# Fitting an antibody to a polar patch on an ArsR-family regulator

A polar protein surface poses a hard chemical problem. Its carboxylates, amides and hydroxyls are already well served by water, so a binder must replace the hydrogen bonds it displaces while finding what nonpolar surface it can. The site considered here, on an ArsR-family transcriptional regulator, is such a patch, with leucines and a tyrosine set among polar side chains.

Target sequence: MKQSHHLYKAALFRALGHPLRLAILDSLRDGEKTVTQLQDLTGGEQAGISQHLKVLRHQHLVTSRRQGTLTYYRTEDAAVYLFLDLGRQVYENQLQRQREQLDHLQSES

Starting antibody Fv: VH: QVQLVQSGAEVKKPGASVKVSCKAFGYTFADYNMHWVRQAPGQGLEWVGWIIPYTGVTRYAQKFQGRVTMTRDTSISTAYMELSRLRSDDTAVYYCARPAKDTVGEYTSWGQGTMVTVSS VL: DIQMTQSPSSVSASVGDRVTIACQASQYISDEFNWYQQRPGKAPQLLIYKYSNLKSGVPSRFSGSGSGTDFTLTINSLQPEDFATYYCQQGIESPTTFGGGTKLEIK

Modelled complex:
């Protein structure tokens, strides 16, 4: 039992560990979208988008509903955006450090 | 404030190519998709395609497939549209248009347009 | 591709009149429907987004309504600056498509 949450977290991070899946999640921040809308927003191809949505749905990060012939996807748990936002912050911190290092080197010449 | 500034008017002969630029100001260029829409004289609006500046991925209307190439240079916040094998019915004003964040086609900003005239 | 059928193609009206413009999508487009205004020699400008929301700076005499496939633009009490061409547009998917336009002319 004490390793069960490690297995869950590992699966969660694997599901988030793809640039197109992160782009799909970001596209869903403002509401539900169809696969066609996600293609136009992310640039992914339809088969790839559908496969990535299956991965996200298996991990309970997105859910779907049908209306007529259309399937709409939405984020199941908005807490996922805390991970995405923190990841962006870490990335931005790395860029800031690199810029400061470059500025320092240029000022010593 | 968001502004899209396009390159100047072009006059071309049939069979030639034209490349139109669209320089973006007032927002993070890589964060928004860029669309191209054209308008023949006295006629309506026709979608040409889009580019995702972050990745460089493109999608084109079927009628332009094989003749249009969209590119970008993120270091100067500029999108490009090149149309080859020009014909007289390509005579139009070509607009770049930026959608609102996370929308496919809600075009909140437009360039001023670039007139491309194709005449023999 | 989603076809947008806009009517009428032109309207003659006087300052102070009320005008309505209709647009129909060939399939369900949810709320991803927009109106644009184009003055002669100028780029189109977003007027109404998500079928009923006025873009910032657009006067309250403009309104939009509809849902799904049938949409209407209404201009109450026309002003001289409203004489332009109006386009409806679906923004739900590529290719994004526009109606044929409605030219609003002074009577």

All structures and outcomes here are computed rather than measured, with each substitution judged from a predicted interface. The prefixes H: and L: mark the antibody's heavy and light chains, and unprefixed residues belong to the target. Numbering is sequential along each chain. The parent is the best design so far.

In the starting model, target Asp40 forms a salt bridge with H:Arg59 and hydrogen bonds with H:Trp50 and L:Ser94, while its backbone bonds to H:Asn33. H:Val104 rests against Gln37, Asp40 and Leu41.

## 1. H:V57T, H:V104Y and L:S94N

With H:V57T, H:V104Y and L:S94N, the design is expected to be a much weaker binder than the parent. Originally, H:Val57 touches Gly43, H:Val104 lies against the target helix, and L:Ser94 bonds to Asp40. The variant has no reliable predicted pose, so its contacts are unknown. Tyrosine may crowd the helix, but its effect is not isolated.

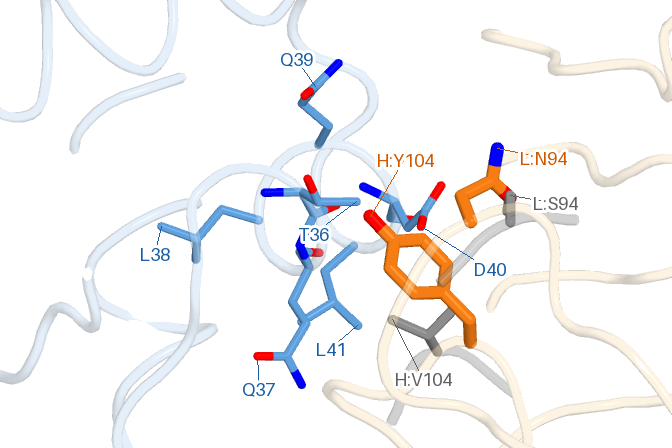
H:V104Y and L:S94N overlaid on the parent's pose near Gln37, Asp40 and Leu41, with old side chains gray, new ones orange and target residues blue. In every panel, a dashed line is a polar contact in that particular model; only those that persist from model to model count as bonds in the text.

## 2. H:N33K

H:N33K alone gives a far weaker predicted binder. The parent's asparagine hydrogen-bonds to the backbone of Asp40, whereas the lysine variant cannot be placed with confidence. A short, neutral amide probably suits this spot better than a long, charged side chain, even beside an acidic residue.

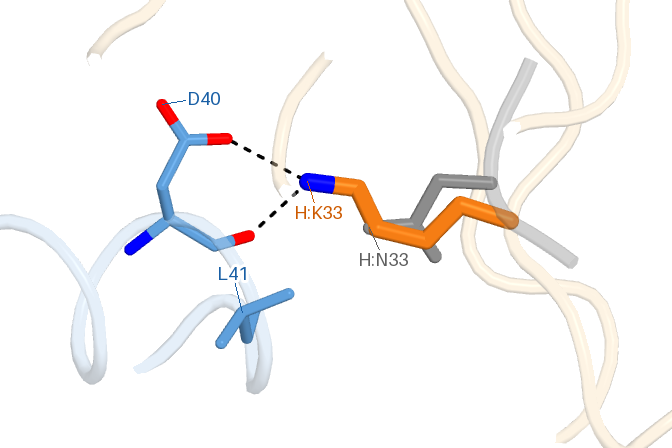
H:N33K beside target Asp40 and Leu41.

## 3. L:S94N

A much weaker binder is also expected from L:S94N by itself. L:Ser94 bonds to Asp40 through both backbone and hydroxyl, and no dependable complex emerges with asparagine. The larger amide may miss the required geometry despite being polar. This substitution could suffice to explain design 1.

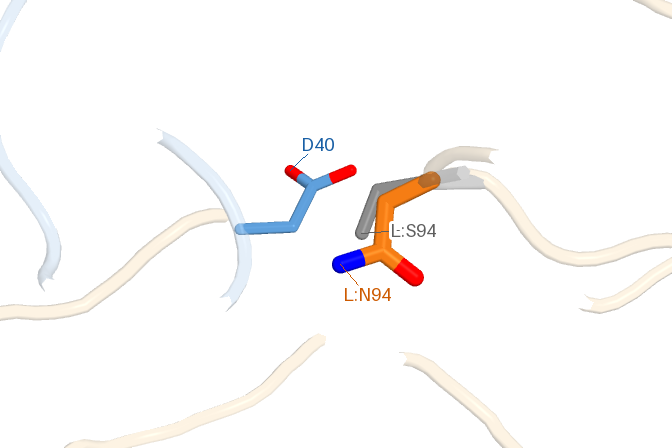
L:S94N beside target Asp40.

## 4. H:D102I and H:V104F

Pairing H:D102I with H:V104F is predicted to weaken binding greatly. H:Asp102 sits near the like-charged Asp30, so removing its charge seems reasonable, yet the variant's pose is uncertain. Phenylalanine may be too bulky where valine meets the helix, or isoleucine may suit the loop poorly.

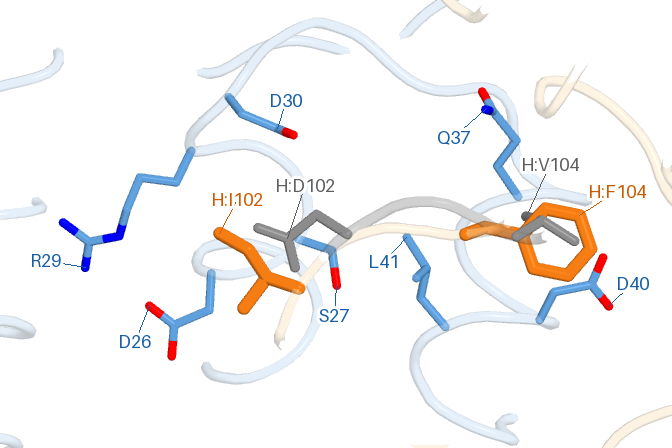
H:D102I and H:V104F with target Asp30, Gln37, Asp40 and Leu41.

## 5. H:N33F, H:I52V and H:D102S

The design carrying H:N33F, H:I52V and H:D102S is expected to be a far weaker binder. Phenylalanine cannot supply asparagine's hydrogen bond to the Asp40 backbone, valine shortens the side chain touching Thr42, and serine removes the charge near Asp30. Without a trustworthy pose, the missing amide is only a suspect, though one consistent with design 2.

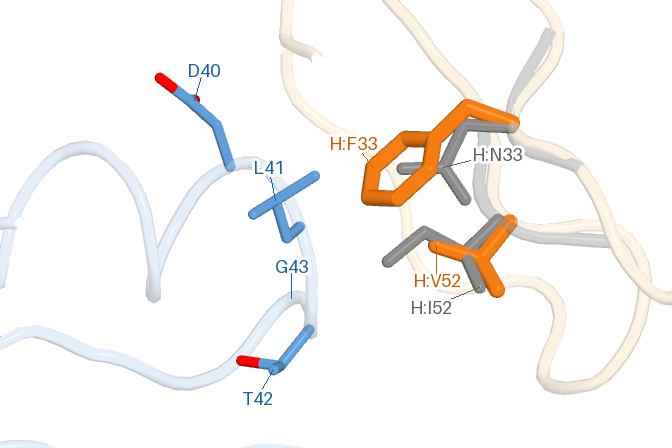
H:N33F and H:I52V laid onto the parent's pose beside target Asp40 through Gly43.

## 6. H:N33F, H:P99N and L:S30Y

Predicted binding falls steeply with H:N33F, H:P99N and L:S30Y. Of the original residues, only H:Asn33 contacts the target steadily, and the variant has no well-defined placement. Losing the amide may again be responsible, although replacing proline could also loosen CDR-H3.

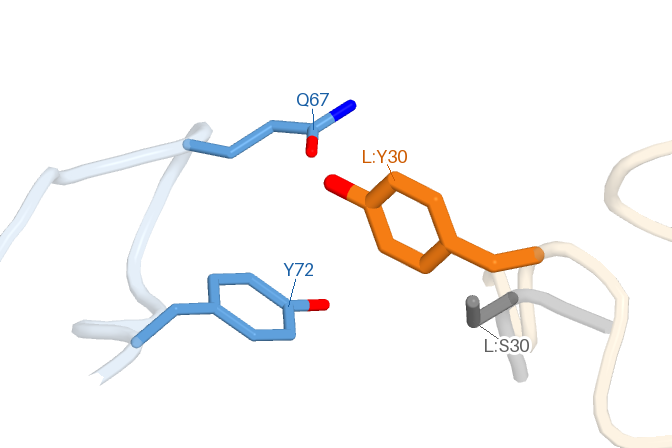
L:S30Y superimposed on the parent's pose near target Gln67 and Tyr72.

## 7. H:N33Y, H:R59Y and H:T103L

Together, H:N33Y, H:R59Y and H:T103L make a much weaker predicted binder. H:Thr103 only grazes Leu41 in the parent, while H:Asn33 and H:Arg59 both engage Asp40. The new contacts cannot be read reliably, but neutral tyrosine cannot reproduce a salt bridge, which suggests a poorer environment for the carboxylate.

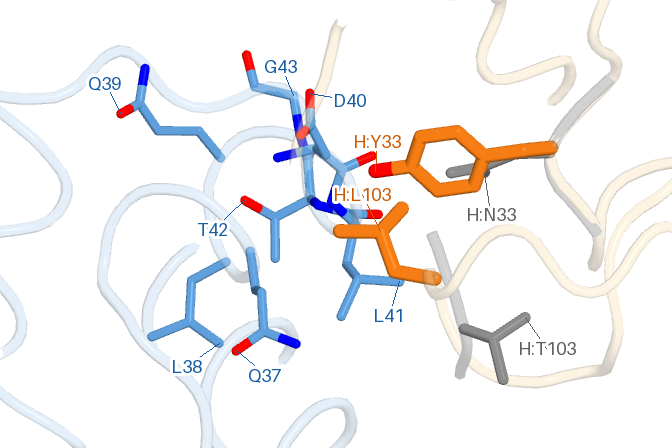
H:N33Y and H:T103L overlaid on the parent's pose along target Gln37 through Gly43.

## 8. H:N33L, H:I52T and H:R59F

H:N33L, H:I52T and H:R59F are likewise expected to yield a far weaker binder. Polar partners of Asp40 become hydrocarbons, while the isoleucine against Thr42 becomes smaller and more polar. No convincing pose results. Plausibly, Asp40 would have to shed water with too little compensation.

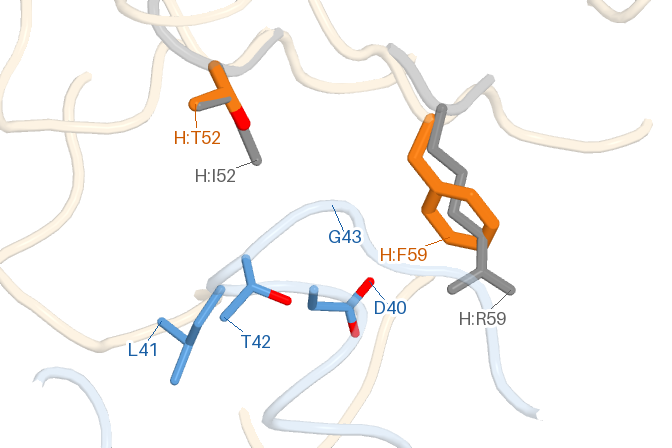
H:R59F and H:I52T laid onto the parent's pose near target Asp40, Thr42 and Gly43.

## 9. H:N33K and L:E93T

Combining H:N33K with L:E93T leaves a much weaker predicted binder. The parent's contacts are with Asp40 and Thr36, respectively, and the variant's are unresolved. Since H:N33K is already damaging alone, this says little about L:Glu93. The starting design remains the parent.

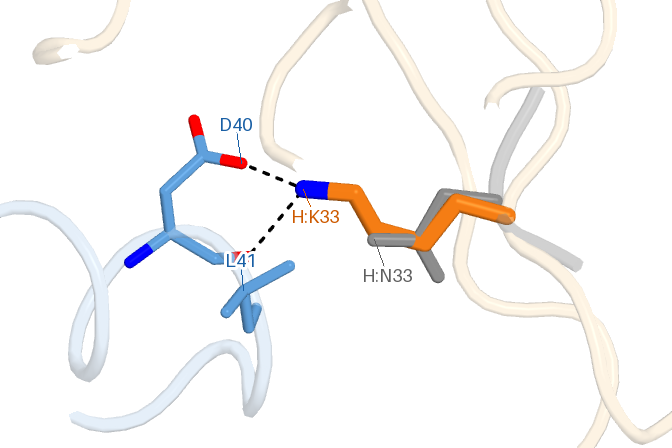
H:N33K with target Asp40 and Leu41.

## 10. H:V57K and H:D102G

With H:V57K and H:D102G, the design is expected to be a stronger binder. H:Lys57 lies against Gly43, as valine did. H:Gly102 brushes Asp30, Lys33 and Leu41 without the former like-charge pairing, and elsewhere L:Tyr28 gains contact with Leu70.

Relief of repulsion is a plausible explanation. Designs 4 and 5 also remove this charge, but their other substitutions could mask a benefit. Neither change is tested alone, and both are carried forward.

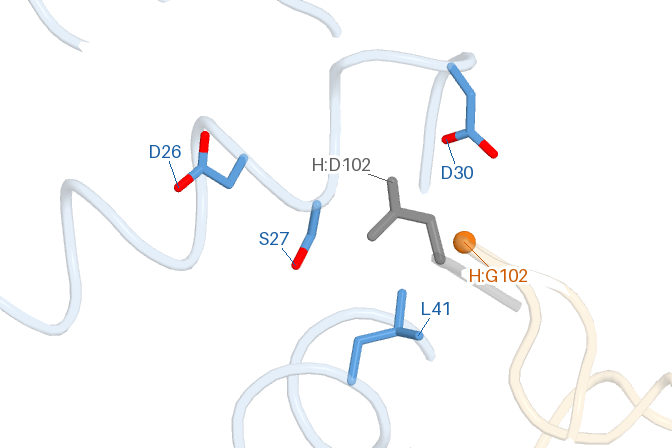
H:D102G near target Asp26, Ser27, Asp30 and Leu41.

## 11. H:V104T and L:E93L

Against the new parent, H:V104T with L:E93L is predicted to be a far weaker binder. The parent's valine covers Gln37, Asp40 and Leu41, and its glutamate rests on Thr36; the variant has no reliable pose. Threonine resembles valine in shape but may bury an unpaired hydroxyl. The leucine could also be responsible.

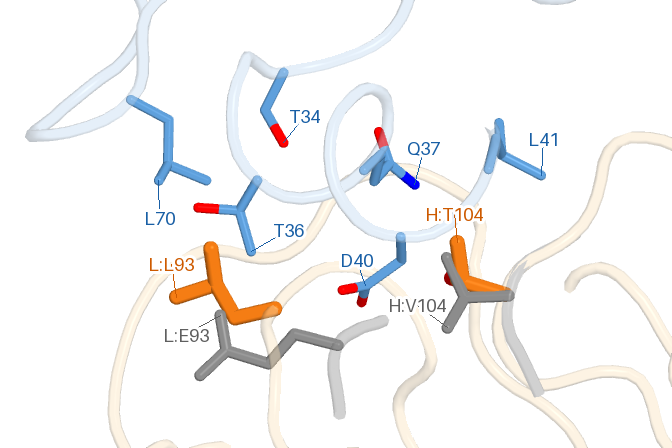
H:V104T and L:E93L with target Thr36, Gln37, Asp40 and Leu41.

## 12. L:F33L, L:Y51A and L:I92L

L:F33L, L:Y51A and L:I92L produce a stronger predicted binder. L:Leu92 keeps isoleucine's contact with Gln37, reaches Leu70 and makes a backbone hydrogen bond to Thr36. The other substituted positions have no consistent target contact before or after. Meanwhile, L:Tyr28 settles against Gln67 and Gly68, and H:Lys57 bonds to the Gly43 backbone.

Leucine's different branching may seat the light chain better, though the other changes could help indirectly. All three pass into the parent.

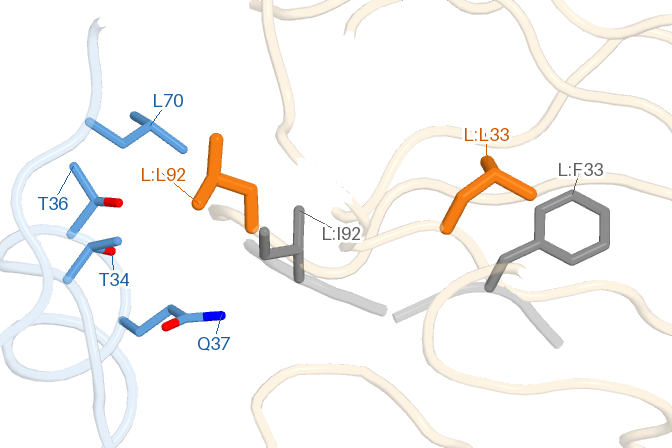
L:I92L and L:F33L with target Thr34, Thr36, Gln37 and Leu70.

## 13. H:I52T and L:D31W

The pair H:I52T and L:D31W is expected to give a weaker binder. Tryptophan lies against Gln67 and Tyr72, where aspartate scarcely reached Tyr72. However, H:Thr52 gives up isoleucine's packing on Thr42 and only skims Gly43. That loss may outweigh the added aromatic contact, if the latter helps at all.

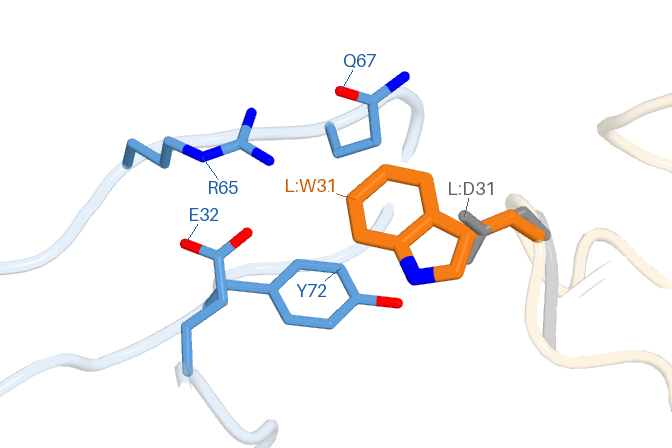
L:D31W near target Arg65, Gln67 and Tyr72.

## 14. L:T96L

The single substitution L:T96L makes a stronger predicted binder and is retained. Neither threonine nor leucine touches the target steadily, so direct contacts do not explain the gain. Better packing within the antibody around CDR-L3 is one possibility.

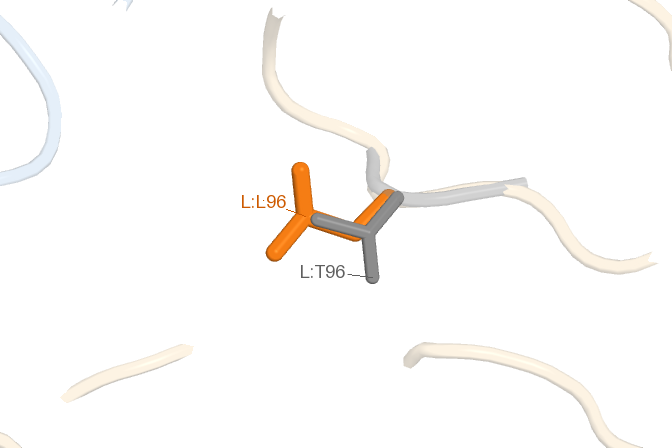
L:T96L, with no target residue near enough to be drawn.

## 15. L:Y28L, L:I29L and L:S30L

Introducing L:Y28L, L:I29L and L:S30L is expected to make a much weaker binder. L:Leu28 loses tyrosine's contacts with Gln67, Gly68 and Leu70, and L:Leu29 loses a glancing contact with Leu70. L:Leu30 still touches Gln67 and Tyr72 and adds Leu70, but lacks serine's hydrogen bond to Tyr72. L:Leu92 also loses contact with Thr34. Hydrophobicity alone seems a poor replacement for a flat ring and a well-placed hydroxyl.

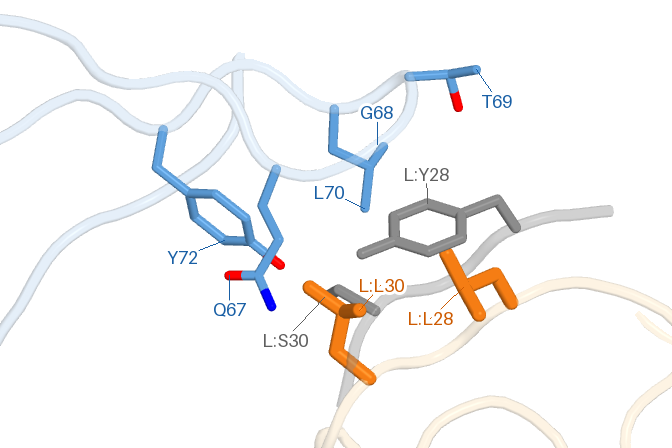
L:S30L and L:Y28L with target Gln67, Gly68, Leu70 and Tyr72.

## What the predictions favor

Design 14 is the best overall and is expected to be a far stronger binder than the start. It carries H:V57K, H:D102G, L:F33L, L:Y51A, L:I92L and L:T96L.

Final sequence: VH: QVQLVQSGAEVKKPGASVKVSCKAFGYTFADYNMHWVRQAPGQGLEWVGWIIPYTGKTRYAQKFQGRVTMTRDTSISTAYMELSRLRSDDTAVYYCARPAKGTVGEYTSWGQGTMVTVSS VL: DIQMTQSPSSVSASVGDRVTIACQASQYISDELNWYQQRPGKAPQLLIYKASNLKSGVPSRFSGSGSGTDFTLTINSLQPEDFATYYCQQGLESPLTFGGGTKLEIK

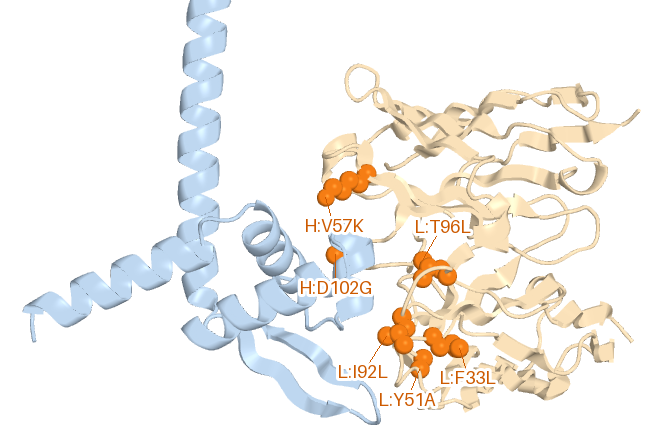
The final complex, with the target pale blue, the binder pale orange and side chains that differ from the start as orange spheres.

The predictions favor precisely placed partners for target Asp40: a short amide at H:Asn33, a small hydroxyl at L:Ser94, a positive charge at H:Arg59 and an indole at H:Trp50. Single substitutions support the first two. Beside them, the favored designs keep aliphatic packing at H:Ile52 and H:Val104, and glycine at H:102 near Asp30.

On the light chain, the best model sets L:Leu92 against Thr34, Gln37 and Leu70, and the ring of L:Tyr28 against Gln67, Gly68 and Leu70. L:Glu93 rests on Thr36. Polar L:Ser30 and L:Glu32 bond to Tyr72, while L:Glu32 and the L:Gly91 backbone bond to Gln37. Leucine is preferred to threonine at L:96 despite making no steady contact.

The predictions argue most clearly against lengthening H:Asn33 or L:Ser94. More tentatively, because the substitutions come in groups, they disfavor hydrocarbons in place of Asp40's polar partners, aromatic or polar residues at H:104, smaller ones at H:52, negative charge near Asp30, and a run of leucines in CDR-L1.